The target is a META domain-containing protein from Aliagarivorans.

Target sequence: MSNIARFLSISAAFLLGACASTQDSHADLDSSRWYMTGEHYRIADIALPAFTLEKQGDDYKIAGTTGCNEFFASAAVSGDKLTVTTPLAMTRKACGEMSYQIELEFTQALEEGLTLVDGQWQLSNGAVMARVPSSN

Starting binder, the first template: QRKFFKQLKKILSYDTLEIIENHMSEDDAVDFVYNVVINELGVDESEFSKEDALKDKKMLVKYYEYLRRLQ

The predicted pose of the binder on its target:
């Protein structure tokens, strides 16, 4: 009686495979966490920029660390581009020379915009922000 | 009740105080103040709440408005 209907329901399941493509990086930016990878700067044992994105209506809040200071701003994501839409609120703790250089380059790149390439944010200076895997 | 207004004054520039007043919602400003207290000032999360951060944010806005009038 219902075995043919069960086979038809299984046939619809292959549509779920198409939805599992590698397109989810744009769809789930809310509550996403990102960290700068170490390949661009040669100095080990320095805290690097990291931030979270939290969706707020049609925009995002971006908050995190420059490696040295806390920062907060509003941001927009359009296509593959993330841009800040407000000035950065930031603490003013003194940094070591390299940390200060990284902070300046990171904040400048935020103001110029980050480009999403292969699931990572590329900065204008060539640095890359990788995604922290979701814990679930 | 925990207050960190004096310490926050030292690490927040006039430009950032202006941003807190003019470019952030109250909820965002509270979140920023909370994050600074926890992450920069190293205060344990069990000892500082978003309600405490709201009180400190209000003091910072009063301080900004005082500074702005001196201009």
């Amino acid at each position: 009686m219902s075995n043919i209907a069960r086979f038809l329901s299984i046939s619809a399941a292959f549509l779920l495979g198409a939805c599992a493509s590698t397109q989810d990086s744009h769809a789930d930016l809310d509550s996403s966490r990102w960290y700068m990878t170490g390949e661009h700067y040669r100095i080990a044992d320095i805290a690097l920029p990291a931030f979270t994105l939290e969706k707020q209506g049609d925009d995002y809040k971006i908050a995190g660390t420059t490696g040295c200071n806390e920062f907060f701003a509003s941001a927009a994501v359009s296509g593959d581009k993330l841009t800040v839409t407000t000035p950065l609120a930031m603490t003013r703790k003194a940094c070591g020379e390299m940390s200060y250089q990284i902070e300046l380059e990171f904040t400048q790149a935020l103001e110029e915009g980050l480009t999403l390439v292969d699931g990572q944010w590329q900065l204008s200076n060539g640095a890359v922000m990788a995604r922290v895997p979701s814990s679930n | 009740q925990r207050k960190f207004f004096k310490q926050l004054k030292k690490i927040l520039s006039y430009d950032t105080l202006e941003i807190i007043e003019n470019h952030m919602s109250e909820d965002d400003a509270v979140d920023f103040v909370y994050n600074v207290v926890i992450n920069e000032l190293g205060v344990d999360e069990s000892e500082f709440s978003k309600e405490d951060a709201l009180k400190d944010k209000k003091m910072l806005v009063k301080y900004y408005e005082y500074l702005r009038r001196l201009q």

None of these binders has been made or assayed, and all structures and binding effects are computational predictions.

The first candidate, F32E, is strongly disfavored by the calculation. In the template, Phe32 on binder helix 3 rests against target Phe71, Phe72, Ala89 and Met90; with glutamate, the binder cannot be placed reliably. Burying a charge against this largely nonpolar patch is probably costly.

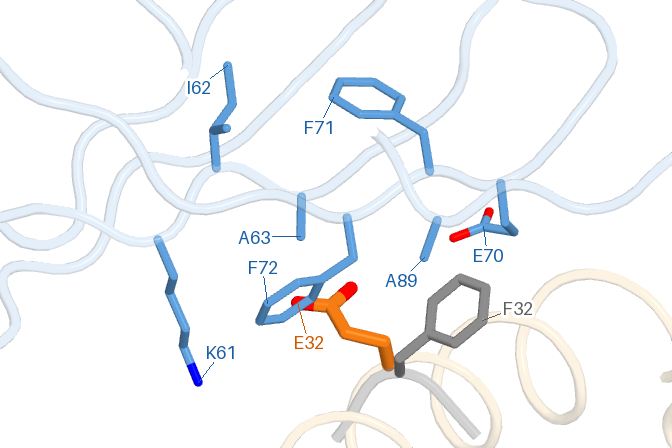
F32E overlaid on the template's pose, with the old side chain gray, the new one orange and target residues, including Phe71, Phe72 and Ala89, blue. The close-ups each come from a single predicted structure, whose polar contacts are dashed; the text counts only contacts that most of the models share.

With N39Y, predicted binding is reduced. Asn39 on binder helix 3 lies against target Glu70 and hydrogen-bonds to it, whereas tyrosine only grazes that residue. The ring likely carries its hydroxyl too far out to replace the short amide.

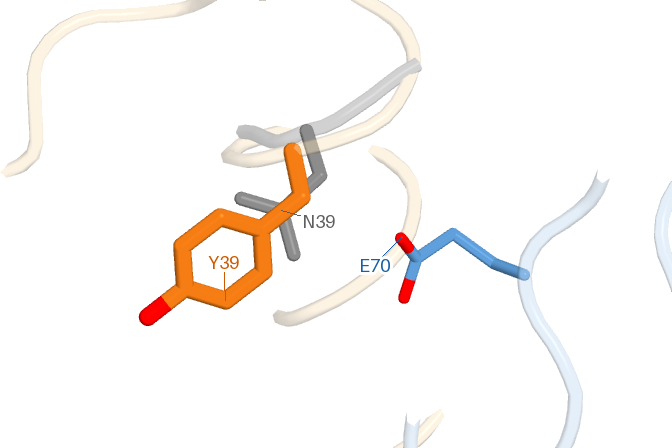
N39Y beside target Glu70.

L12Q sharply decreases predicted affinity. Leu12, in the loop after binder helix 1, contacts target Thr91, and the glutamine variant has no dependable binding mode. A polar amide may be a poor substitute for leucine against the nonpolar part of the threonine.

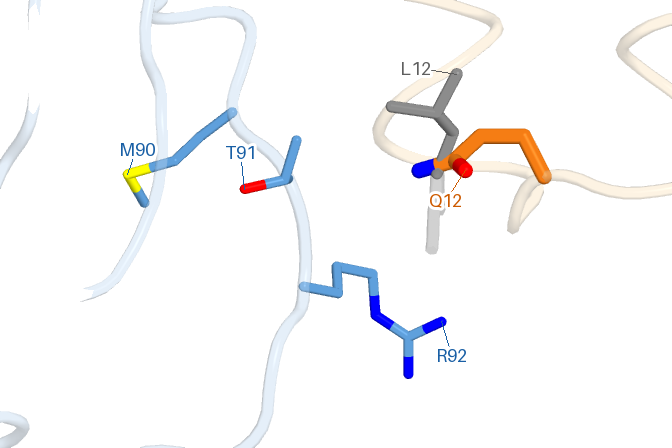
L12Q with target Met90, Thr91 and Arg92.

I11Y leaves predicted binding essentially unchanged and is not retained. Position 11 on binder helix 1 keeps its main-chain hydrogen bond to the backbone of target Arg92, and the tyrosine adds contact with target Thr91. The backbone of binder Lys9 also bonds to Arg92, while target Glu70 gains packing from binder Phe32 and Asn35 and loses it from Asn39. These shifts bring no evident net benefit.

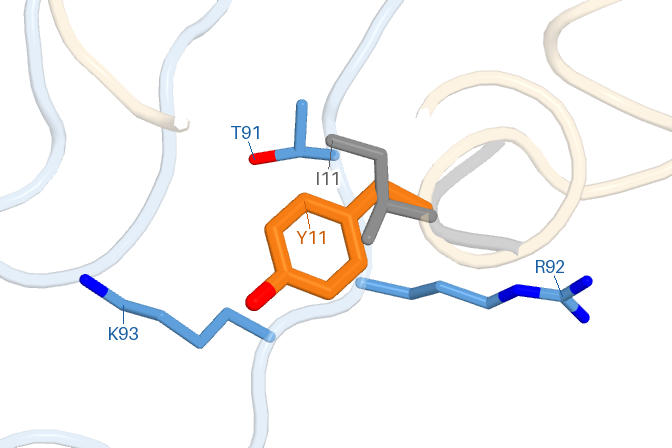
I11Y with target Thr91, Arg92 and Lys93.

The calculation strongly disfavors F32W. The fit of binder Phe32 against target Phe71, Phe72, Ala89 and Met90 gives way to an uncertain complex. Tryptophan preserves aromatic character, so its larger ring may simply not fit.

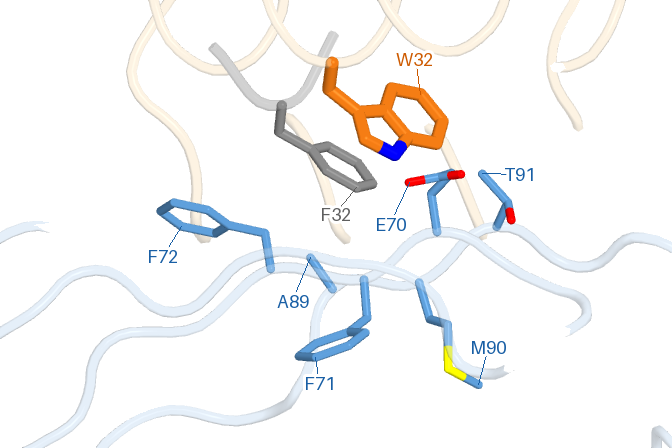
F32W amid target Phe71, Phe72, Ala89 and Met90.

For I19D, predicted binding is greatly reduced. Ile19 on binder helix 2 covers target Pro87 and Ala89, but no credible arrangement emerges with aspartate. Neither target side chain can hydrogen-bond to a carboxylate, which probably leaves its loss of water uncompensated.

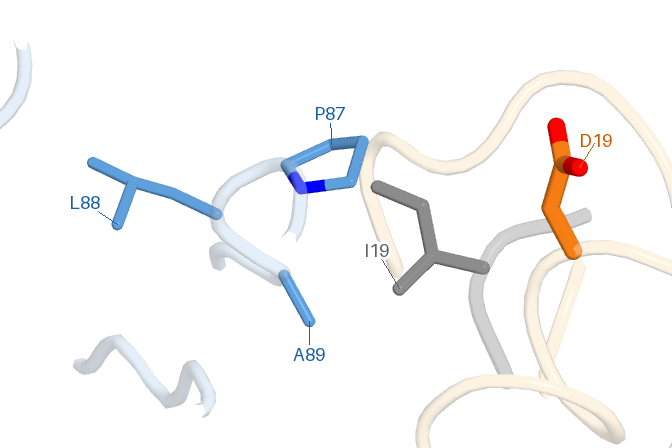
I19D facing target Pro87, Leu88 and Ala89.

Predicted affinity stays about the same with K9Q, and the template is kept. Both lysine and glutamine at this site on binder helix 1 make only marginal contact with target Arg92, suggesting that the charge matters little here.

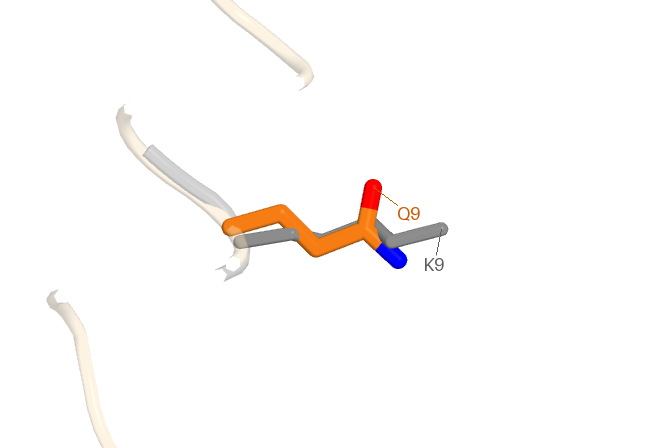
K9Q, with no target residue near enough to show.

F32Y produces a large decrease in predicted affinity. Although it only adds a hydroxyl to binder Phe32, the contacts around target Phe71 and Phe72 are no longer modelled with confidence. The site may lack either room or a hydrogen-bonding partner for that group.

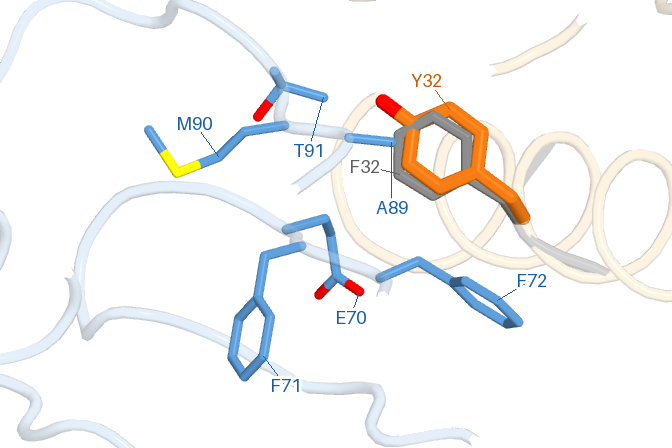
F32Y superimposed on the template's pose, near target Phe71, Phe72 and Met90.

L12E is heavily disfavored by the calculation. Where binder Leu12 sits against target Thr91, glutamate leaves the docking unresolved. Since neutral glutamine fares similarly, loss of the hydrophobic side chain is a likelier cause than charge alone.

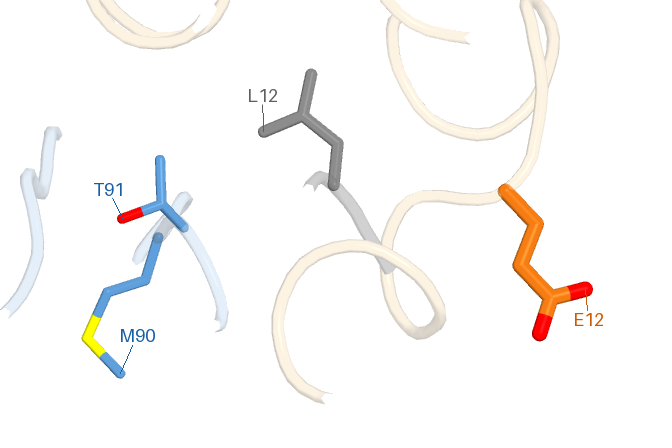
L12E overlaid on the template's pose, beside target Met90 and Thr91.

K10E has no appreciable effect on predicted binding and is not carried forward. This residue on binder helix 1 hydrogen-bonds to target Arg92 through its backbone both before and after the mutation, which may explain why charge reversal is tolerated.

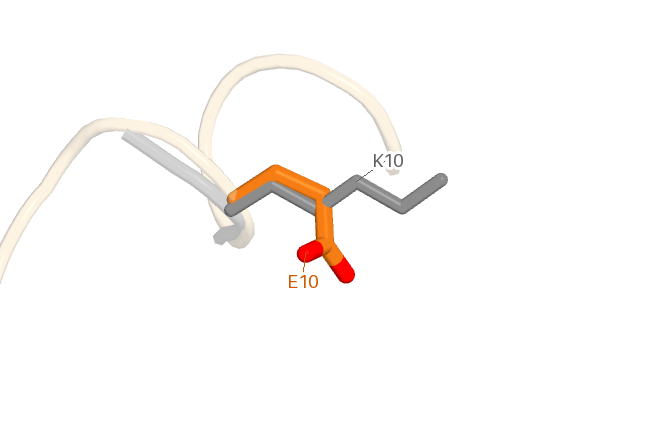
K10E, with no target residue within drawing range.

Predicted affinity decreases steeply with I11P. Binder Ile11 forms a backbone hydrogen bond with target Arg92, whereas the proline variant finds no well-defined position. Proline has no amide hydrogen and restricts the main chain, so it could disrupt this pairing or distort the end of helix 1.

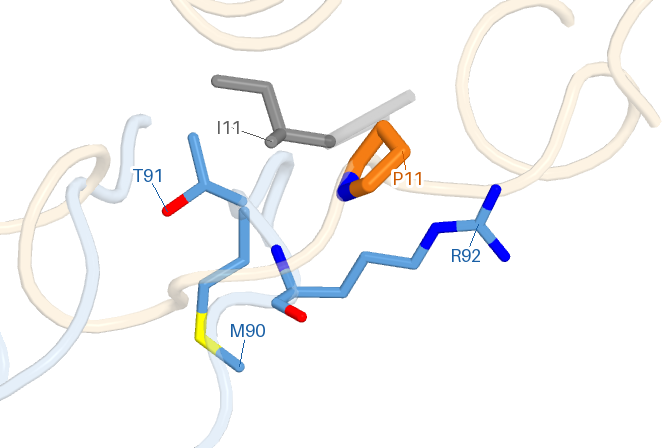
I11P placed on the template's pose, with target Met90, Thr91 and Arg92.

F32K greatly reduces predicted binding. No trustworthy complex is obtained when lysine replaces the binder ring that meets target Phe71, Phe72, Ala89 and Met90. Taken with glutamate, tryptophan and tyrosine, this suggests that the patch selects for both the shape and the nonpolar character of phenylalanine.

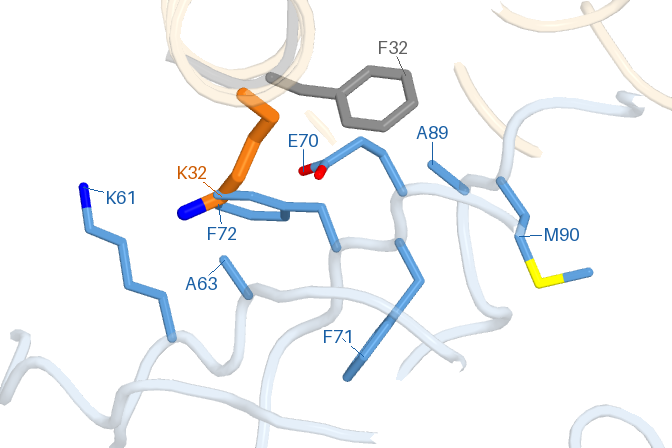
F32K overlaid on the template's pose, near target Glu70, Phe71, Phe72 and Met90.

The calculation strongly disfavors V36E. Val36 on binder helix 3 abuts target Thr91, and with glutamate the binder's placement becomes uncertain. The longer, charged side chain may crowd this contact and be repelled by nearby target Glu70.

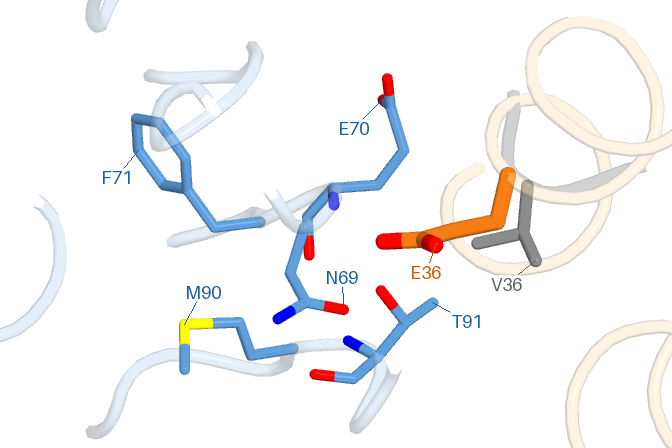
V36E superimposed on the template's pose, near target Glu70, Met90 and Thr91.

With I19T, predicted binding is improved, and this candidate becomes the template. Binder Thr19 touches target Pro87 and Ala89 just as isoleucine does, so the contacts do not explain the gain. One possibility is that a small, neutral, β-branched residue preserves the fit without the cost of aspartate's charge.

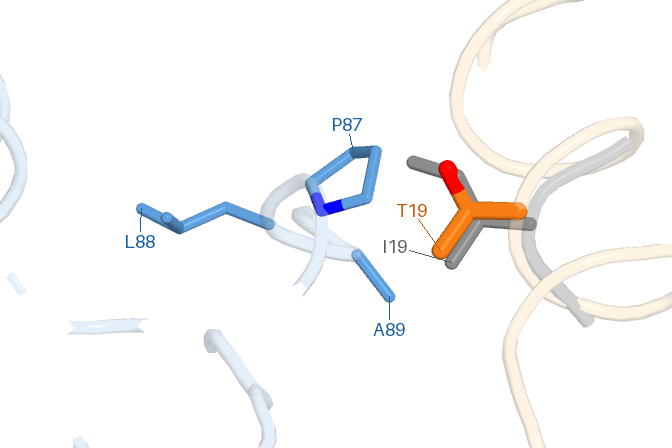
I19T facing target Pro87, Leu88 and Ala89.

Adding N35R increases predicted affinity, making I19T/N35R the template. Asn35 on binder helix 3 scarcely reaches target Glu70, but the longer, positively charged arginine forms a salt bridge with it. This appears to outweigh the loss of the salt bridge between binder Asp31 and target Lys61.

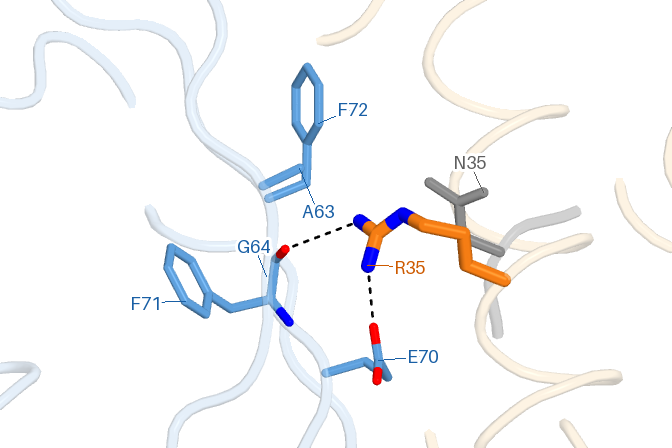
N35R with target Glu70, Phe71 and Phe72.

D28W causes a marked reduction in predicted binding. In the current template, Asp28 on binder helix 3 lies against target Lys61 and Phe72 and forms a salt bridge with the lysine. The tryptophan variant cannot be docked with confidence, plausibly because it removes the charge pairing while adding considerable bulk.

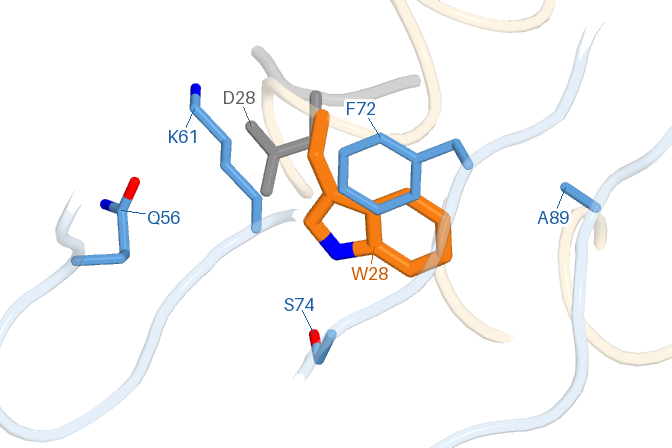
D28W placed on the template's pose, near target Gln56, Lys61 and Phe72.

Predicted binding is practically unchanged by I11V, so the template keeps isoleucine. Valine preserves both the contact with target Thr91 and the backbone bond with target Arg92. Binder Asn39 and Glu40 lose their hydrogen bonds to target Glu70, and Glu40 trades packing against that residue for packing against target Lys93. As with tyrosine, the backbone seems to matter most at position 11.

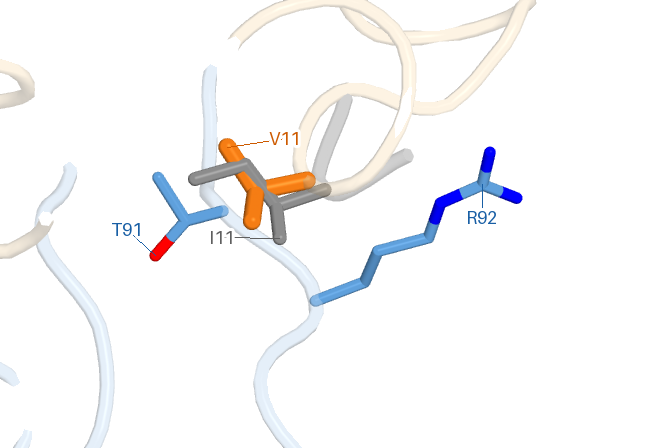
I11V beside target Thr91 and Arg92.

L12E, now made in the I19T/N35R template, is again strongly disfavored by the calculation. Replacing the binder leucine that meets target Thr91 once more leaves no reliable complex, so the gains elsewhere apparently cannot compensate.

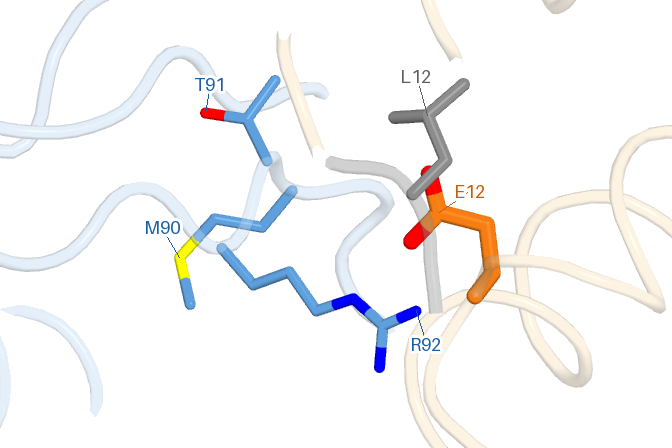
L12E overlaid on the template's pose, with target Met90, Thr91 and Arg92.

E40D is favored by the calculation and is retained. Like glutamate, Asp40 on binder helix 3 contacts target Glu70 and Thr91, hydrogen-bonds to Thr91 and the Glu70 backbone, and forms a salt bridge with target Lys93. It also nestles against Lys93, while the backbone of binder Lys10 loses its bond to target Arg92. The shorter side chain may fit this polar site more snugly, although it remains close to the like charge of Glu70.

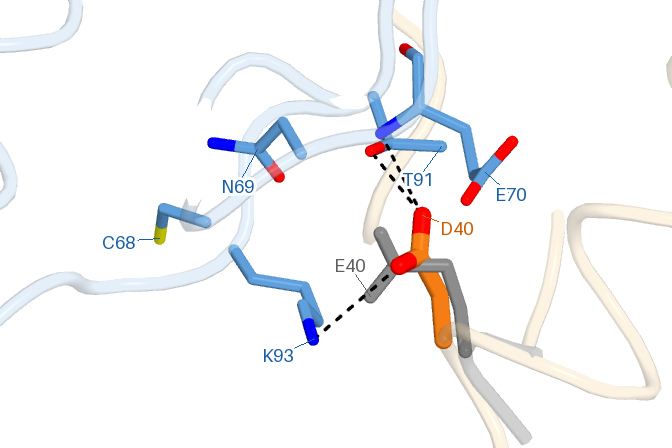
E40D among target Glu70, Thr91 and Lys93.

The best design overall is I19T/N35R/E40D, whose predicted binding is greatly improved over that of the starting binder.

Final sequence: QRKFFKQLKKILSYDTLETIENHMSEDDAVDFVYRVVINDLGVDESEFSKEDALKDKKMLVKYYEYLRRLQ

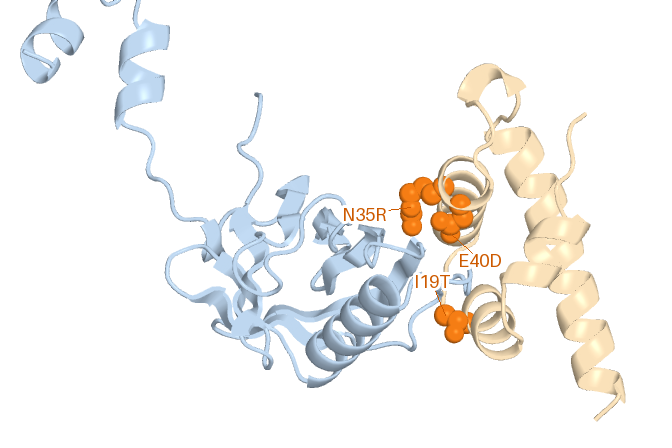
The final complex, with the target pale blue, the binder pale orange and the I19T/N35R/E40D side chains as orange spheres.

Against this target, the predictions favor a closely fitted nonpolar center: binder Phe32 on target Phe71, Phe72, Ala89 and Met90, with binder Leu12 and Val36 against target Thr91. The adjoining target backbone is held by hydrogen bonds from binder Ile11 to Arg92 and from binder Thr16 to Met90, though position 16 is not varied here. At binder position 19, beside target Ala89, small, neutral threonine is preferred to isoleucine.

Around this center, the predictions favor polar side chains of suitable charge and reach: binder Arg35 and Asn39 for target Glu70, binder Asp28 for target Lys61, and binder Asp40 for target Thr91 and Lys93. The tested changes at binder positions 9 and 10 are tolerated, as are valine and tyrosine at 11. The calculations argue against acidic residues at 12, 19 and 36, glutamine at 12, proline at 11, bulky aromatics at 28 and 39, and every tested replacement of Phe32, even its close aromatic relatives.